Side-chain edits in a minibinder for formamidopyrimidine-DNA glycosylase

Target, formamidopyrimidine-DNA glycosylase from Bacillales: MHELPELDNYRALLAEQFAGALITGVEITNVKAFQASEEEIQRDVVGKVLWFVERRGLHLLLHLDNGKRLLLRLGQGAYLYKGSEEDRPDRAAQVKLHFGEIVLYCVGLKSDDLQLLKVLEVEEKLGRFGYDALDKRLTIDRFIAAFAKKRSSIKTALMDQNVISGIGTVYSDEICYAAGLRPDAKIPVFERATWERLYEAMHKILKEAISHGGAGEQPFAAGDALTGGQRNLFQVYDREGQACPQCGGLIEKIEVSGRKAFVCSDCQKDQ

Starting binder, 72 residues: GFFDGLTPEEREEAAKYPDELEAKMAKAFTEGDYAELGRLHSEAMKSPALAAVFQEVMTMWLAERKRRRARR

Co-folded model of the target and the binder:
């Protein structure tokens, strides 16, 4: 459920509130979520400074001052909460990172969602993914080339992290809507003009969602007014039976390769 | 400090490249390009001399960021 805008919201919040902070402890209540040994944690995490936070597609990297990285994935229902012993998230966390009296609660983590990695291990895990959707090196020609061998629907291809990384089920629908393109449209018929609309829509939709704090359902901290602001601004996603903002037609739910998709059939075309 | 703990050979190597690495890091900071900063970190960790330069620049950057936030 966390896609590029939601994760970039976390990247910015973590950078603002934790960059330069000393990690003073790690608590693990589900060892499957973070399988680093106690020895590795004491040697490589506790006593280290979080230098900066990077997002690559659907992952966060917490860069430590010893050259190790904490790789974090946030699946369905997962969230981060900045609190203290007295200020806790509404659900039990699987991992807690202590920065003195401040605690970063990692809630809803599944197997290996947090990993302690060397630089080469990060490249092994993430090197196969396509360009990040907002990578400044992703030109229109490189964007088109990334889909050159795809014969599927556009929604399926946008969600393929090996093609372009960072887009999932929510923003594939929003991007298609903004491009005037059906999510079940088949790639082989696309002309360059269709790719140009999709490329522009991708940047517009993702950057706007970032500016509104993404669509996360839980605040990052007490008093956080930014996180989740995008939830009320979706144009088609989860709006079955409601009026299309552009034309007044009904938004419908369809199935694309076994996944739900939301579309306005009056506005969105096959090309 | 960041030269403390380096051999004479490592100090010579650190002196040879600090301007190039530091300039690339400054560009990454200015542009908010954290992916590039991560790449520069990975490259710097291949050499103790470059790792020491990276650490010094990061320390200075975090200190400067903290000063700017305190003035707001």
């Amino acid at each position: 459920m966390h896609e590029l805008p939601e994760l970039d919201n976390y990247r910015a919040l973590l950078a603002e509130q934790f960059a330069g902070a000393l990690i003073t402890g790690v608590e693990i209540t589900n060892v499957k979520a973070f399988q680093a040994s106690e020895e590795e944690i004491q040697r490589d995490v506790v006593g280290k400074v979080l230098w900066f936070v990077e997002r690559r597609g659907l992952h966060l990297l917490l860069h430590l001052d010893n050259g190790k990285r904490l790789l974090l994935r946030l699946g369905q229902g997962a969230y981060l909460y900045k609190g203290s012993e007295e200020d806790r998230p509404d659900r039990a966390a699987q991992v807690k990172l202590h920065f003195g009296e401040i605690v970063l609660y990692c809630v809803g983590l599944k197997s290996d969602d947090l990993q302690l990695l060397k630089v080469l291990e990060v490249e092994e895990k993430l090197g196969r993914f396509g360009y990040d959707a907002l990578d400044k090196r992703l030109t229109i020609d490189r964007f088109i080339a990334a889909f050159a061998k795809k014969r599927s629907s556009i929604k399926t291809a946008l969600m393929d992290q090996n093609v372009i990384s960072g887009i999932g089920t929510v923003y594939s629908d929003e991007i298609c809507y903004a491009a005037g393109l059906r999510p079940d449209a088949k790639i082989p018929v696309f002309e360059r003009a269709t790719w140009e609309r999709l490329y522009e829509a991708m940047h517009k939709i993702l950057k706007e969602a970032i500016s509104h704090g993404g669509a996360g359902e839980q605040p990052f901290a007490a008093g956080d007014a930014l996180t989740g602001g995008q939830r009320n601004l979706f144009q088609v996603y989860d709006r079955e039976g409601q009026a299309c903002p552009q034309c007044g037609g009904l938004i419908e739910k369809i199935e694309v390769s076994g996944r739900k998709a939301f579309v306005c059939s009056d506005c969105q075309k096959d090309q | 400090g960041f030269f403390d703990g380096l051999t004479p050979e490592e100090r010579e190597e650190a002196a040879k490249y600090p301007d190039e690495l530091e300039a690339k890091m400054a560009k990454a900071f200015t542009e908010g390009d954290y992916a590039e900063l991560g790449r520069l970190h990975s490259e710097a960790m291949k050499s103790p001399a470059l790792a020491a330069v990276f650490q010094e620049v990061m320390t200075m950057w975090l200190a400067e960021r903290k000063r700017r936030r305190a003035r707001r």

The site centers on the target's Trp51 and Phe52, two aromatic residues in a strand. The binder's second helix meets this pair and the region around target Arg69, while its third helix runs from the pair toward target Glu16. The binder also has an Arg69 of its own.

All structures and binding outcomes here are computed, and none has been measured. Each variant is compared with its parent, the best design up to that point.

S42D edits binder Ser42, which hydrogen-bonds to target Arg69 from the second helix. Following S42D, the complex shows greatly impaired predicted binding. No reliable pose emerges. Although an acid might seem to suit arginine, the site may lack the room or geometry for a carboxylate.

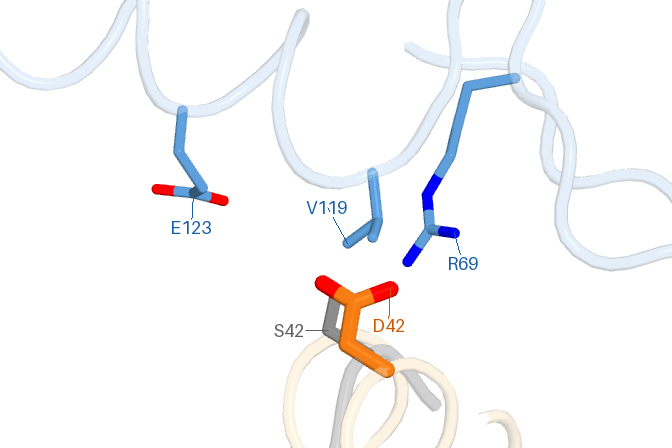
S42D on the parent's pose, with the old side chain gray, the new one orange, and target Arg69, Val119 and Glu123 blue. Dashes in these pictures mark polar contacts in a single prediction; only those that persist from model to model count as bonds in the text.

Q55H replaces binder Gln55, which rests against target Trp51 from the third helix. Carrying Q55H, the binder is predicted to bind much like the parent, which is retained. Histidine keeps the Trp51 contact and appears to be an adequate substitute, although the backbone of binder Gly38 loses its hydrogen bond to target Arg69.

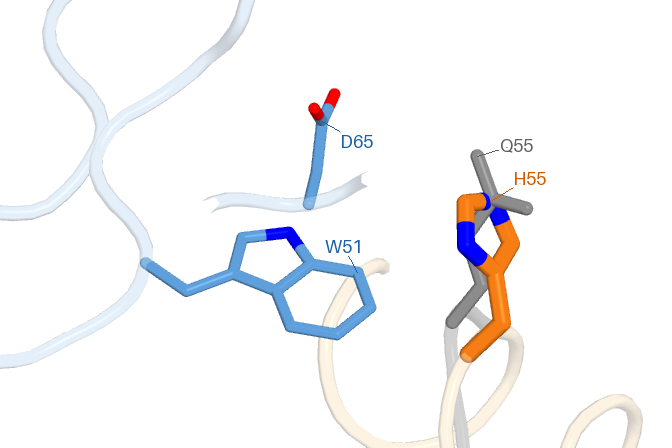
Q55H with target Trp51 and Asp65.

M45R puts a positive charge at binder Met45, a second-helix residue lying against target Gly67. In the computational screen, M45R is predicted to weaken binding sharply. The binder cannot be placed with confidence, but repulsion from nearby target Arg69 is a plausible cause.

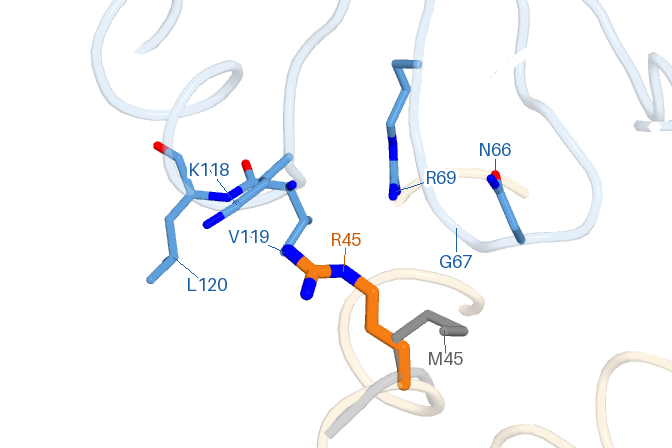
M45R on the parent's pose, near target Gly67, Arg69 and Val119.

L37Y enlarges binder Leu37, which contacts target Phe52 from the second helix. This variant is predicted to be strongly affinity-lowering. It yields no trustworthy pose, perhaps because a rigid phenol ring cannot fit where leucine does.

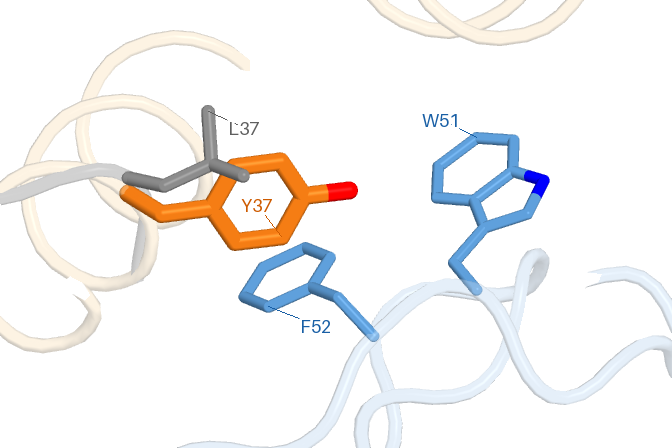
L37Y on the parent's pose, beside target Trp51 and Phe52.

Y34L edits binder Tyr34, one turn earlier, where it lies against target Arg11 and Glu54. Following Y34L, modelled binding is severely impaired. The new contacts are uncertain, but leucine probably lacks the reach and polar tip that suit tyrosine to these charged neighbors.

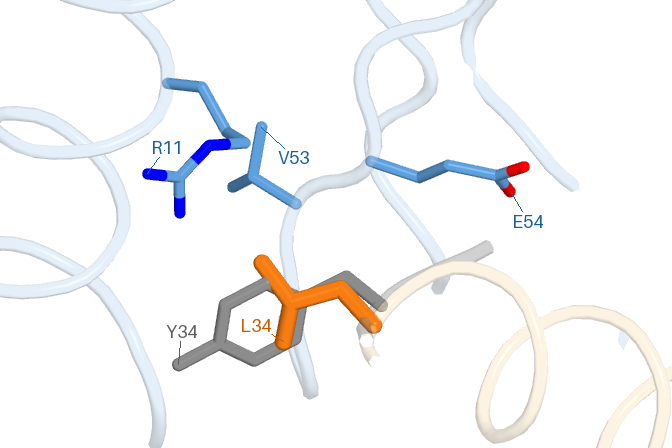
Y34L on the parent's pose, near target Arg11, Val53 and Glu54.

M45E gives a negative charge to binder position 45, where methionine touches target Gly67. Carrying M45E, the binder is expected to bind far better, and it becomes the parent. Glu45 forms a salt bridge with target Arg69 and touches target Val119. Elsewhere, binder Arg39 gains a salt bridge to target Asp135 and contact with target Arg137, and binder His41 hydrogen-bonds to target His63, while binder Gly38 loses its bond to target Arg69. Charge complementarity would explain the opposite effects of glutamate and arginine here.

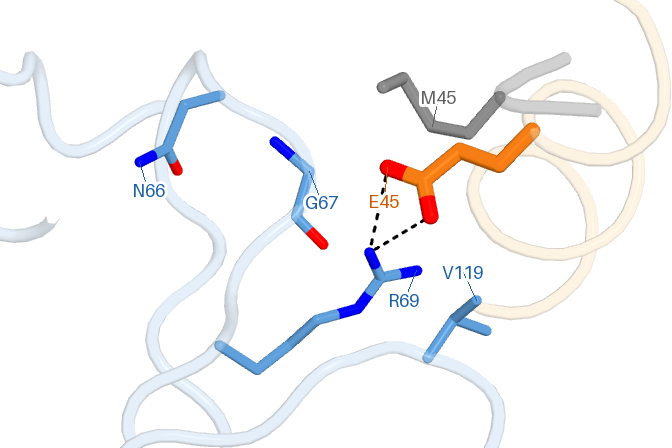
M45E with target Gly67, Arg69 and Val119.

R69N shortens the binder's Arg69, which lies late in the third helix and holds target Glu16 through a salt bridge and a hydrogen bond to its backbone. The screen predicts that R69N weakens binding. Asparagine makes no lasting target contact, presumably because it is short and uncharged.

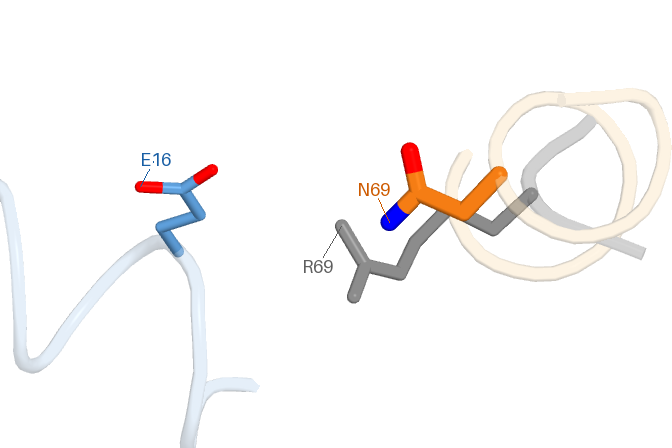
Binder edit R69N with target Glu16.

F54V trims binder Phe54, a third-helix residue nestled against target Trp51 and Phe52. The variant is computed to have much lower affinity. Its pose is unresolved, but valine likely covers too little of the two rings.

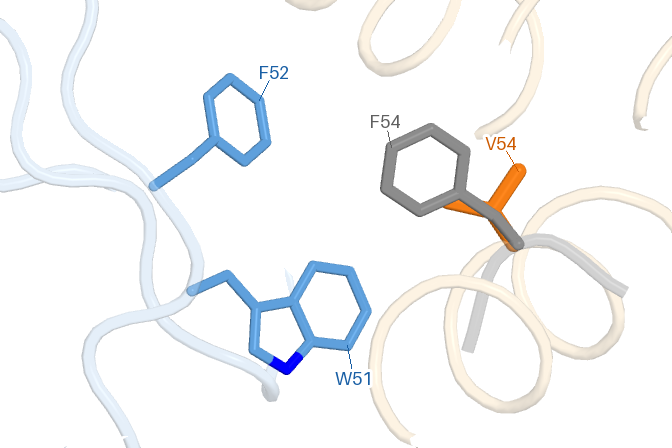
F54V with target Trp51 and Phe52.

Q55R lengthens binder Gln55, the neighbor of target Trp51, and adds a charge. Following Q55R, the complex shows improved predicted binding, and the edit joins M45E in the parent. Arg55 keeps the Trp51 contact and adds a hydrogen bond to the backbone of target Asp65, which neither glutamine nor histidine makes. That extra reach seems to outweigh the loss of a salt bridge between binder Asp33 and target Lys136.

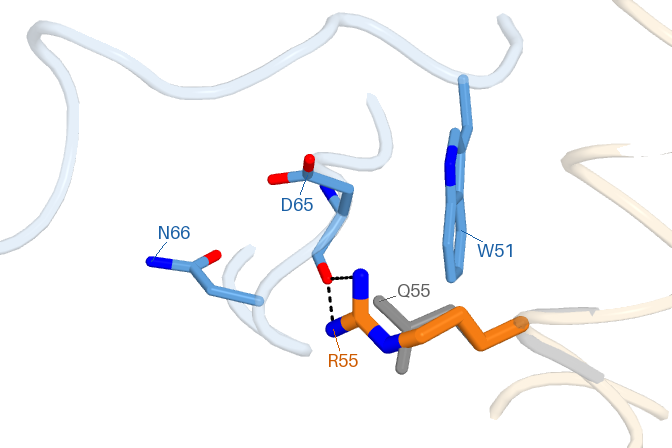
Q55R with target Trp51, Asp65 and Asn66.

R69K exchanges binder Arg69, salt-bridged to target Glu16, for another basic residue. Carrying R69K, the binder is expected to bind like the parent, so arginine stays. Lysine preserves the salt bridge and hydrogen-bonds to the Glu16 backbone. Together with R69N, this suggests that a long, positive side chain is what matters.

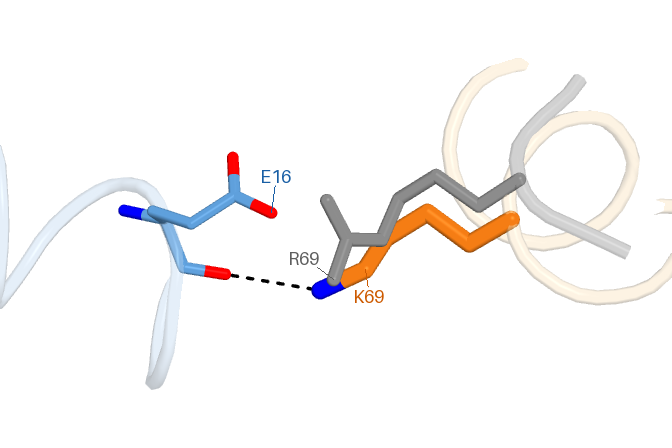
Binder edit R69K with target Glu16.

M58R introduces a charge at binder Met58, which presses against target Trp51 and Phe52 from the third helix. In the screen, M58R is predicted to weaken binding greatly. No dependable pose results, possibly because burying a charge in this nonpolar contact is costly.

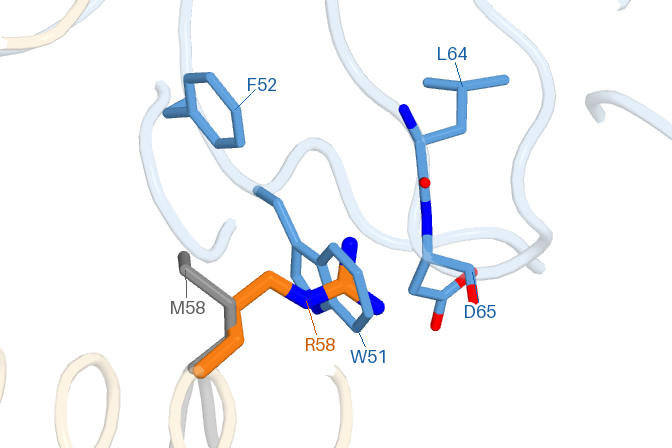
M58R on the parent's pose, near target Trp51, Phe52, Leu64 and Asp65.

M58D places a short acid at the same binder position, facing the same target rings. This variant, too, is predicted to be strongly affinity-lowering, and its pose is uncertain. The poor showing of both charges suggests that the position needs a hydrophobic side chain.

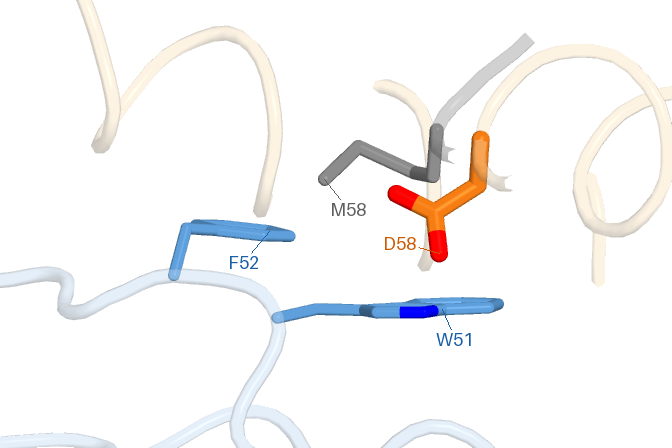
M58D on the parent's pose, beside target Trp51 and Phe52.

G38W adds an indole at binder Gly38, where the second helix only grazes target Phe52, Glu54, His63 and Arg69. Following G38W, computed binding is far poorer. No convincing complex is obtained, and the helix probably passes too close to the target to admit so large a group.

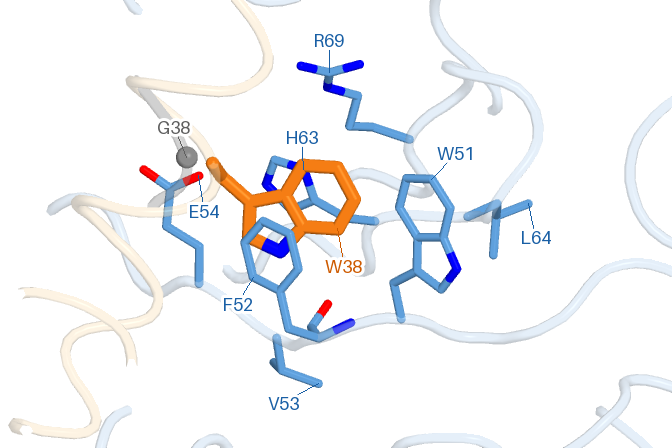
G38W on the parent's pose, among target Phe52, Glu54, His63 and Arg69.

R39W replaces binder Arg39, which pairs with target Asp135 in a loop but also lies against the like-charged target Arg137. Carrying R39W, the binder is predicted to match the parent, and the edit is not kept. Tryptophan finds no stable target contact, while binder Asp33 regains its salt bridge to target Lys136, which may offer some compensation.

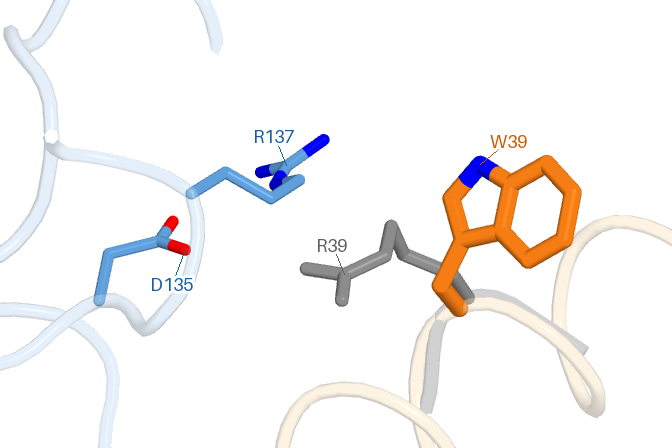
R39W with target Asp135 and Arg137.

R39Y puts a smaller aromatic ring in place of binder Arg39, beside target Asp135 and Arg137. The screen predicts essentially unchanged binding, and the parent stands. Tyrosine also makes no persistent contact, and this time no other bridge appears. Arginine may therefore contribute little overall, its attraction to Asp135 offset by repulsion from Arg137.

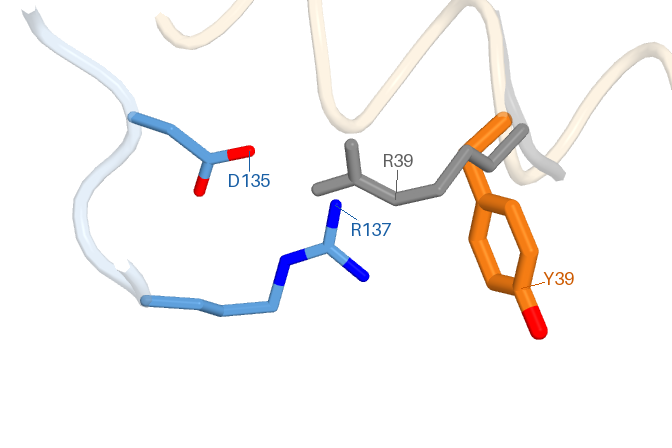
R39Y with target Asp135 and Arg137.

L62K edits binder Leu62, which sits against target Ala19, Gly20 and Trp51 from the third helix. The variant's computed affinity is much lower. Its placement is unreliable, but this largely nonpolar patch likely offers a lysine little in return for shedding water.

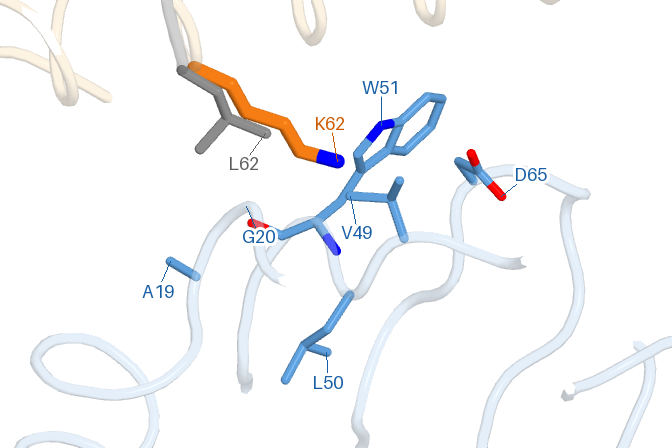
L62K on the parent's pose, near target Ala19, Gly20 and Trp51.

E45M restores methionine at binder Glu45, which touches target Gly67 and pairs with target Arg69. Following E45M, the complex shows greatly impaired predicted binding. Methionine only brushes target Asn66 and Gly67. Binder Arg39 loses its loop contacts and binder His41 leaves target Phe52, though binder Tyr34, Gly38 and Ser42 gain contacts with target Glu54, Arg69 and Val119, respectively. The reversal suggests that the Glu45 salt bridge remains important with Arg55 present.

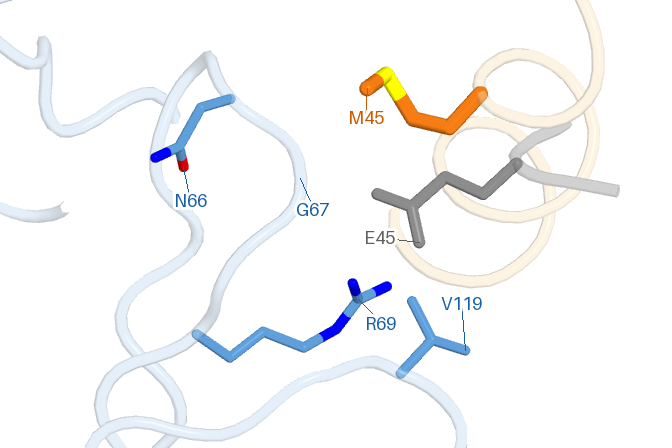
E45M with target Asn66, Gly67, Arg69 and Val119.

The best design is M45E+Q55R, which has a confidently modelled interface and is predicted to bind far better than the starting binder.

Final sequence: GFFDGLTPEEREEAAKYPDELEAKMAKAFTEGDYAELGRLHSEAEKSPALAAVFREVMTMWLAERKRRRARR

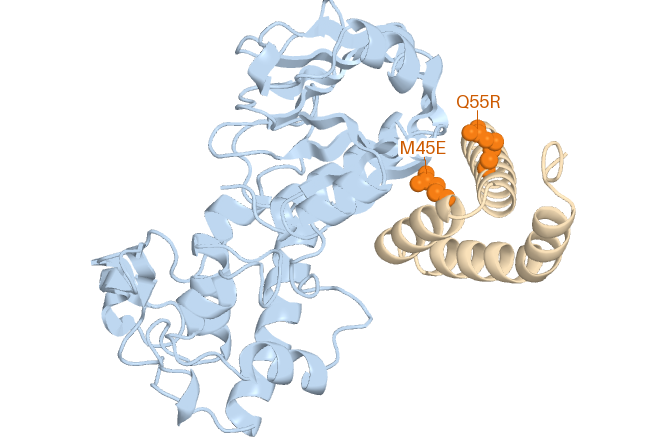
The final complex, with the target pale blue, the binder pale orange, and binder Glu45 and Arg55 as orange spheres.

The predictions favor a hydrophobic core in which binder Tyr34, Leu37, Phe54, Met58 and Leu62 surround target Trp51 and Phe52, with binder His41 alongside. Around that core, they favor a small hydroxyl at binder position 42 and glutamate at 45 for target Arg69, arginine at 55 to reach the backbone of target Asp65, and arginine or lysine at 69 for target Glu16. Binder position 39 tolerates aromatic replacements without benefit. The changes to avoid in the binder are charge at 58 or 62, added bulk at 37 or 38, smaller aliphatic residues at 34 or 54, aspartate at 42, methionine or arginine at 45, and a short neutral side chain at 69.